Side-chain replacements in a nanobody against a DUF4252 protein

The target is a DUF4252 domain-containing protein from Flavobacteriales.

Target sequence: MRTLLTTFAFLLISALSFGQIEFDKIYASPSEDGATQYLRIYEDGLVLMVATKDDISQVKEYFTKESEGKTGVVLYKSQSKIKEGKKASFVLENDGNKINCIAQGMGTTLTLVMMSPTMGKQQKDFKVIE

Starting nanobody, numbered sequentially along the chain: EVQLVESGGGLVQPGGSLRLSCVGSGRTDEIDYMGWYRQAPGQEPEFLARINQGGTAKYADSVKGRFTISRDLAKSTVYLQMDYLKPEDTAVYYCNAITGFFPDSAWGQGTQVTVSS

Predicted starting complex, target first:
């Protein structure tokens, strides 16, 4: 009886914490063409995104909210700051090009749905890497 | 899929000009950006310029003021006007296309530019 209660409480606590979008993190998702998609969510809820063949040490040099990114890299920034929760909706923008996004937290994984007229609908899983 | 074909390369004297063309075919309505890179032997590819559907252009510092990117949306074509060419501009010039932020890039086979007396 007591062991079952403890196990049930542990599972319940795990389920309640599961699915929160983690802030102040860098996420990555591999691409089919050898590039990596990087997503960064700042503590204040600003979101950055880039896809590049650069390694993580190079990416860290320009993947900041104060940067316009490396020349030749298309760095997207969210038009708004997302709020804490399991789900967020936001728009990524670079030079007037916009991508509509819905993020869903899945533990250390984040599922991102991205949509634009040219890209169509894309869904990618991102994992925390830092 | 998108296919890209570059043209307009050749031999030019220092101080001269060339205009490169890149013609896209296939799913060109999916292209958000078209751009130019170059690669000299033994070097990494160098970004030169990129233009979006709205006509906003971005340039590498090394070519700003000498190179001009433009596009003809009706022909799915981008151009690179290269003025005041230097021997250091000698390279194979590649066109590429980008959809969204994904590096679902299409690349042409390249066109040789040689700046020499």
């Amino acid at each position: 009886m007591r062991t079952l209660l403890t196990t049930f409480a542990f599972l319940l606590i795990s389920a309640l914490s599961f699915g929160q979008i983690e802030f102040d993190k860098i996420y990555a998702s591999p691409s089919e063409d050898g590039a990596t998609q990087y997503l960064r969510i700042y503590e204040d809820g600003l979101v950055l995104m880039v896809a590049t063949k650069d390694d993580i040490s190079q990416v860290k040099e320009y993947f900041t909210k104060e940067s316009e990114g490396k020349t030749g890299v298309v760095l997207y920034k969210s038009q708004s700051k997302i709020k804490e929760g399991k789900k967020a909706s936001f728009v990524l923008e670079n030079d007037g090009n916009k991508i509509n996004c819905i993020a869903q937290g899945m533990g250390t994984t984040l599922t991102l749905v991205m949509m634009s007229p040219t890209m169509g609908k894309q869904q990618k899983d991102f994992k925390v890497i830092e | 899929e998108v296919q890209l074909v570059e043209s307009g390369g050749g031999l030019v004297q220092p101080g001269g000009s060339l205009r490169l063309s890149c013609v896209g075919s296939g799913r060109t309505d999916e292209i958000d950006y078209m751009g130019w890179y170059r690669q000299a032997p033994g070097q990494e590819p160098e970004f030169l310029a990129r233009i979006n559907q709205g006509g906003t252009a971005k340039y590498a510092d090394s070519v700003k003021g000498r190179f001009t990117i433009s596009r003809d949306l009706a022909k799915s074509t981008v151009y690179l006007q290269m003025d005041y060419l230097k021997p250091e501009d000698t390279a194979v010039y590649y066109c590429n296309a980008i959809t969204g932020f994904f590096p679902d890039s299409a690349w042409g086979q390249g066109t040789q530019v040689t700046v020499s007396s």

The structures and effects described here are computed by a structural model, and none has been checked by experiment.

For I31L, Y33P and N52Y together, predicted binding is far lower than for the starting design. Binder I31 has no steady contact, but its CDR1 neighbor Y33 rests on target V74 and N97 and hydrogen-bonds to Y76 and N94, while N52 in CDR2 bonds to the backbone of target D95. Proline cannot make tyrosine's bonds, and position 52 becomes much bulkier. The model cannot place the variant reliably, so the causes stay entangled.

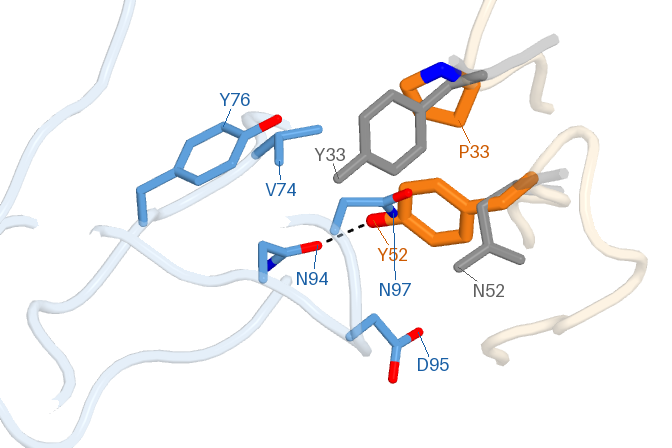
Y33P and N52Y near target V74, Y76, N94, D95 and N97, with old side chains gray, new ones orange and target residues blue. Dashes in these pictures mark polar contacts in a single prediction; only those that persist from model to model count as bonds in the text.

With D29Y, Y59F and F101Y, modelled binding worsens sharply. Binder D29 and Y59 only graze the target, whereas F101 in CDR3 sits among target Q37, M49, Y76, I99 and M114. An added hydroxyl may be unwelcome in this largely hydrophobic patch, though no dependable pose supports that reading.

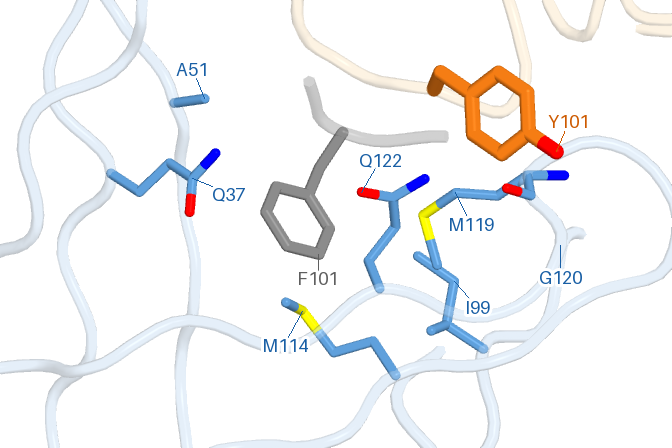
F101Y, overlaid on the earlier pose, near target Q37, I99, M114 and M119.

The predicted change in binding for Y33F is a decrease. The ring remains, but the hydroxyl that bonds to target Y76 and N94 is gone, and the binder's placement becomes uncertain. Since nothing else changes, those hydrogen bonds probably help locate CDR1.

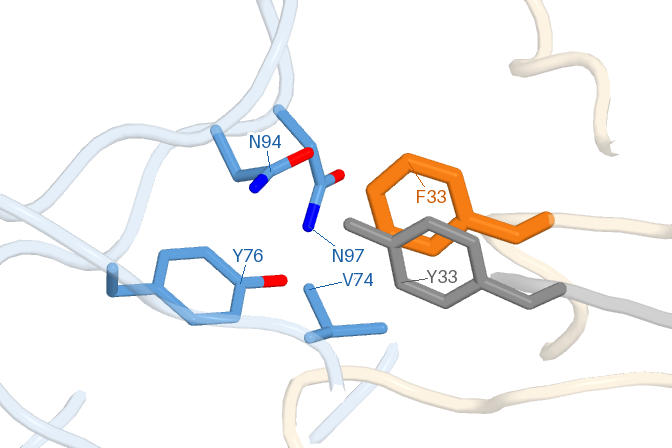
Y33F beside target V74, Y76, N94 and N97.

The G100Y, F101R variant is expected to bind much more weakly than the running best, still the starting design. Binder G100 lies lightly against target Y76, I99 and M119, where a ring may not fit, and arginine brings a charge to the nonpolar surroundings of F101. Either could explain why no convincing complex forms.

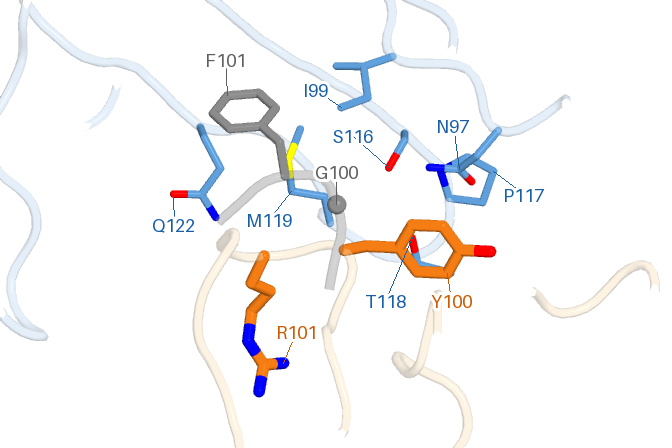
G100Y and F101R, overlaid on the earlier pose, near target I99, T118 and M119.

Consider E30Y, R50I and N52H. Relative to the running best, predicted affinity is greatly lowered. Binder E30 only brushes target T118, but in CDR2, R50 lies against target V74 and N52 bonds to the D95 backbone. The new arrangement is unresolved; plausibly isoleucine lacks arginine's reach, or histidine misses asparagine's bonding geometry.

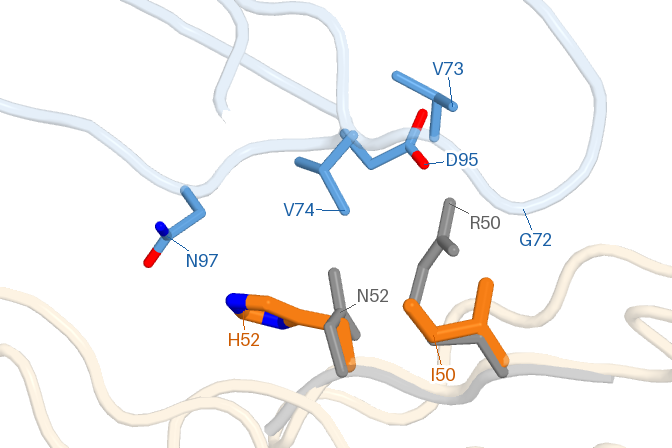
R50I and N52H, overlaid on the earlier pose, near target V74, D95 and N97.

Against the target, the D32E variant performs far worse than the running best in the model. Binder D32, in CDR1, fits against target N97 and T118 and hydrogen-bonds to the latter. Glutamate keeps the charge yet gives no settled pose, suggesting that one extra methylene carries the carboxylate past its partner.

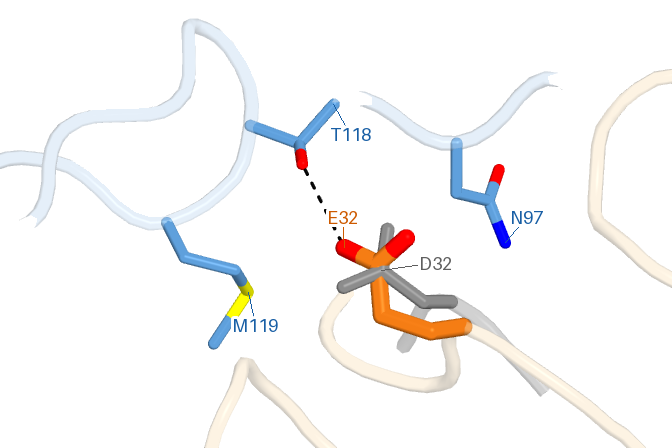
D32E beside target N97, T118 and M119.

For D29Y, I98T and P103D, computed binding is much lower. Binder D29 and I98 make only glancing contacts, while P103 in CDR3 covers target A35 and A51. Aspartate is a poor match for two methyl groups and may loosen the loop, but that is conjecture without a trustworthy pose.

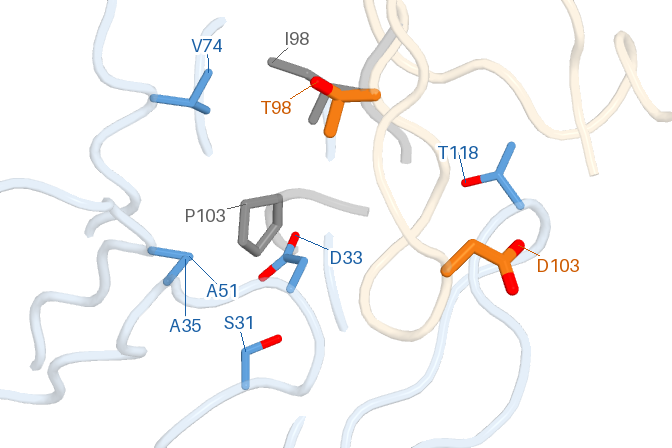
P103D and I98T, overlaid on the earlier pose, near target A35, A51 and V74.

With F102L and S105D in CDR3, predicted binding worsens greatly. Binder F102 lies on target M119 and Q122, and S105 has no stable partner. Leucine offers less flat surface and aspartate adds a charge nearby; the model finds no firm placement, and either may be responsible.

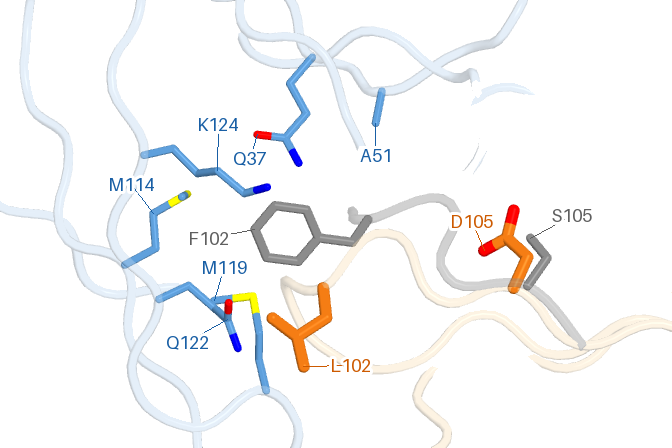
F102L and S105D, overlaid on the earlier pose, near target M119, Q122 and K124.

The computed change in binding for Y33G with Y59V is a large decrease. Binder Y59 scarcely reaches target T71, whereas glycine at 33 removes both the ring and the hydroxyl. That is the likelier reason for the uncertain docking, given Y33F.

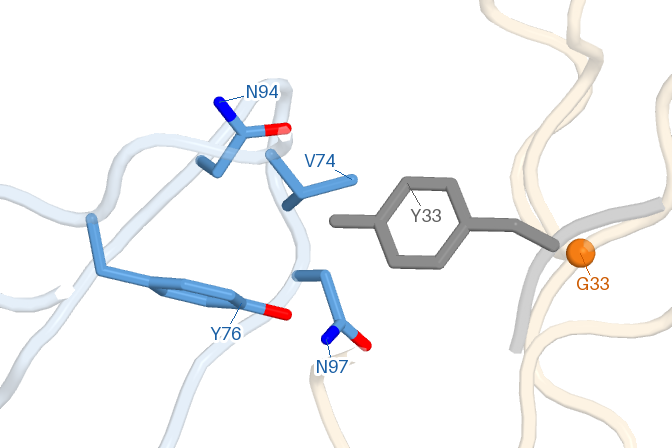
Y33G, overlaid on the earlier pose, near target V74, Y76, N94 and N97.

The F102T, P103Y variant is predicted to bind far more weakly than the running best. It shrinks the side chain lying on target M119 and Q122 and enlarges the one over A35 and A51. No reliable pose emerges, perhaps because CDR3 no longer matches the surface.

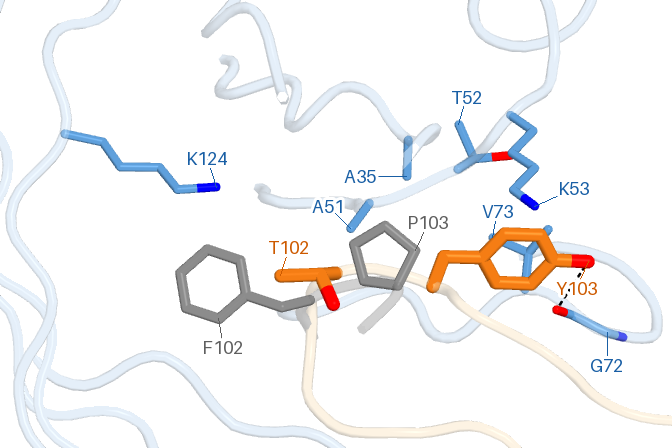
F102T and P103Y near target A35, A51 and K124.

Consider K58R. Relative to the running best, predicted affinity is raised. The CDR2 lysine forms a salt bridge with target D95; arginine keeps it and adds one to E68, presumably because its broad guanidinium group can serve both carboxylates. Binder D32 also gains a hydrogen bond to target N97. This variant becomes the running best.

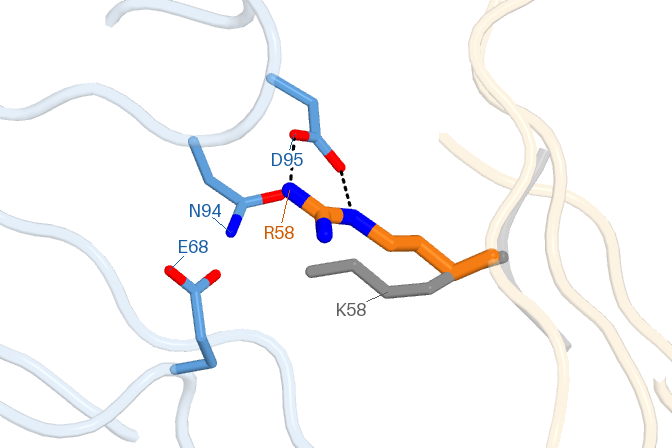
K58R beside target E68, N94 and D95.

Against the target, the T99K, F102Y variant performs better than the running best in the model. At binder position 99, lysine keeps threonine's contact with target M119 but gives up T118. Y102 stays on M119, reaches K124 and hydrogen-bonds to Q122, suggesting that a polar tip suits this spot. Binder F101 shifts from target Q37 to Q122, and the bonds from binder D32 to N97 and from the G100 backbone to Y76 lapse. Both replacements are carried forward.

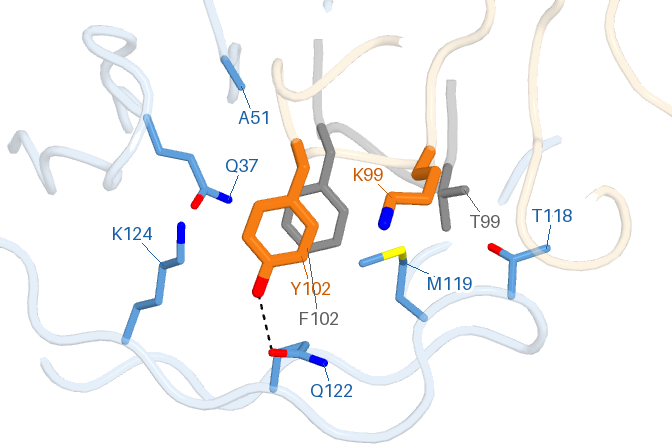
T99K and F102Y near target T118, M119, Q122 and K124.

For the reversal K99T, predicted binding is roughly steady. Threonine regains target T118, the G100 backbone bond returns and binder F101 moves back to Q37. Binder R50 gains a bond to the target G72 backbone while N52 loses one to N97. With the two residues about equivalent at 99, the preceding gain probably comes from F102Y. The running best keeps K99.

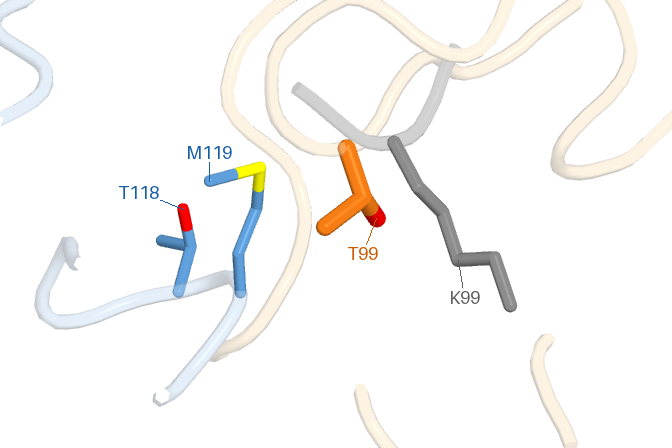
K99T beside target T118 and M119.

With K99T, F101M and D104R, modelled binding improves. T99 again touches target T118 and M119. Binder F101 lay on target M49, I99, M114, M119 and Q122; the flexible methionine keeps M49 and otherwise settles against Q37, V50, A51 and Y76. Position 104 has no steady contact before or after.

The rest of the interface adjusts too. Binder Y102 loses its bond to target Q122 and now meets Q37 and A51, P103 leaves the two target alanines, and I98 closes onto V74. In the framework, F47 contacts target K70 and D61 forms a salt bridge with it. Since K99T alone changes little, the gain likely involves F101M, D104R or both. This is the new running best.

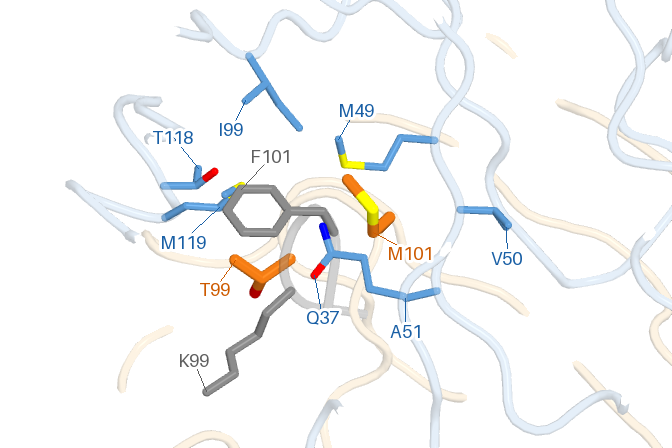
F101M and K99T near target Q37, M49, V50, A51, T118 and M119.

The predicted change in binding for S105F is a decrease. Neither serine nor phenylalanine at this CDR3 position holds a steady contact with the target, so the contacts do not explain the loss.

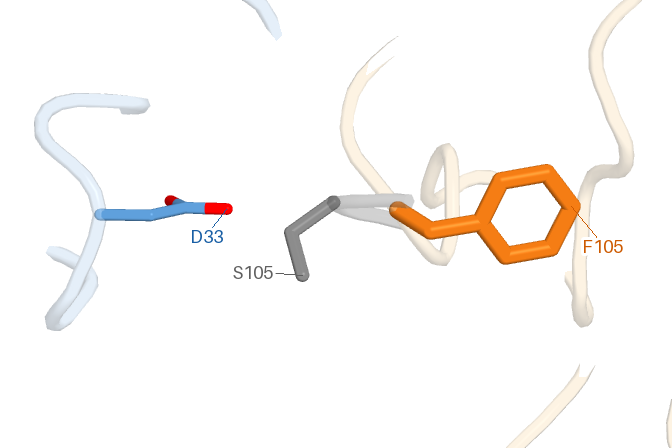
S105F near target D33.

The E30S, Y33E, G100R variant is expected to bind much more weakly than the running best. Binder E30 is marginal, but glutamate at 33 removes the ring lying on target V74 and N97. Arginine may also crowd position 100, whose backbone bonds to target Y76. The pose is too uncertain to apportion the loss.

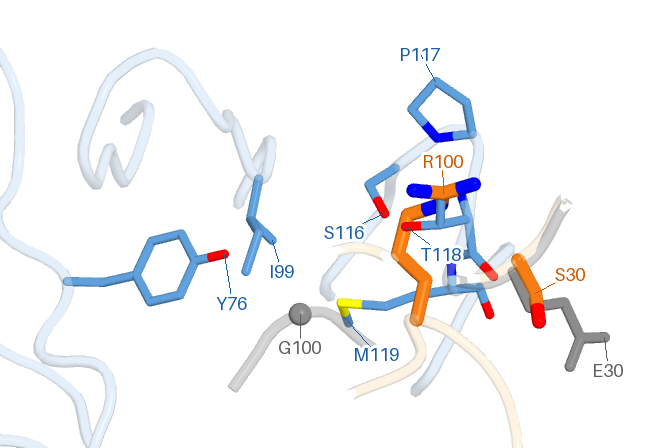
G100R and E30S, overlaid on the earlier pose, near target Y76, I99, T118 and M119.

Consider R50Y and Y102D. Relative to the running best, predicted affinity is sharply lowered. Binder R50 now bonds to the backbone of target T71 and V73, which tyrosine's single hydroxyl is unlikely to reproduce. Aspartate at 102 removes the ring lying on target Q37 and A51. Either loss could account for the lack of a well-defined complex.

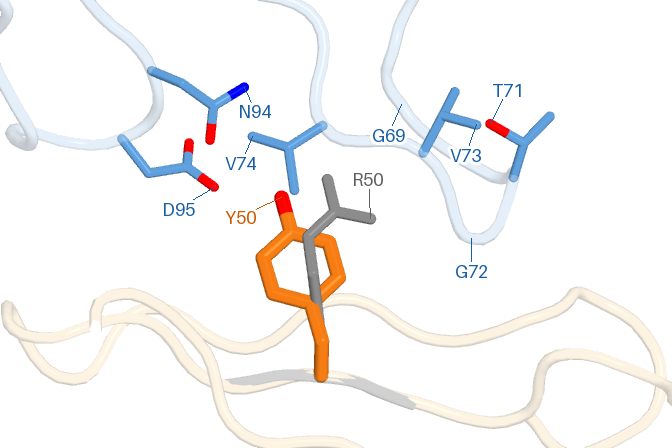
R50Y, overlaid on the earlier pose, near target T71, G72, V73 and V74.

Against the target, the Y33L variant performs far worse than the running best in the model, and its position is poorly defined. Leucine is hydrophobic enough for target V74 but cannot bond to Y76 or N94. The loss is larger than for phenylalanine in the starting design, suggesting that the ring matters as well as the hydroxyl.

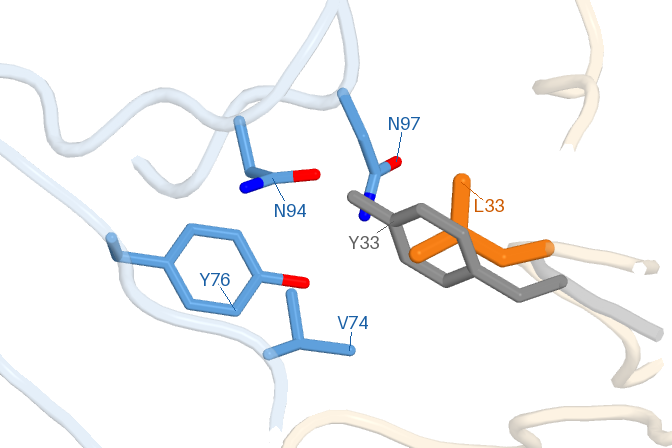
Y33L beside target V74, Y76, N94 and N97.

The overall best design carries K58R, F101M, F102Y and D104R, with threonine restored at 99. It has a confidently modelled interface and is predicted to bind far better than the start.

Final sequence: EVQLVESGGGLVQPGGSLRLSCVGSGRTDEIDYMGWYRQAPGQEPEFLARINQGGTARYADSVKGRFTISRDLAKSTVYLQMDYLKPEDTAVYYCNAITGMYPRSAWGQGTQVTVSS

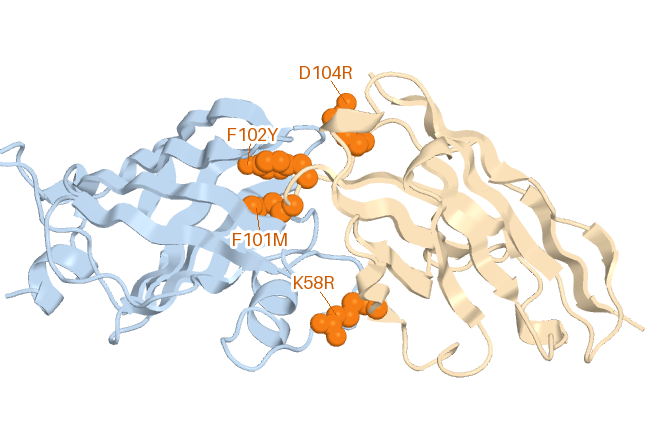
The final complex, with the target pale blue, the binder pale orange and side chains that differ from the start as orange spheres.

For this target, the predictions favor a precise fit in CDR1: tyrosine at binder position 33, covering target V74 and N97 and bonding to Y76 and N94, and the short aspartate at 32 for T118. In CDR2 they favor arginine at 58 for target D95, although its extra bridge to E68 does not persist in the final complex. The best design also keeps R50 and N52 bonded to target backbone, with framework Y37, F47 and D61 holding the loop from target K70 to G72.

In CDR3 the predictions favor keeping glycine at 100, a nonpolar side chain at 101 for the patch around target M49 and Y76, and tyrosine at 102, where both packing and a hydrogen bond are available. Position 99 accepts threonine or lysine, and the merits of M101 and R104 remain unseparated. They argue against replacing Y33, lengthening D32 or putting phenylalanine at 105. Less certainly, since these changes come only in combinations, they also argue against replacing R50 or N52, adding bulk at 100, placing a charge at 101 or removing the ring at 102.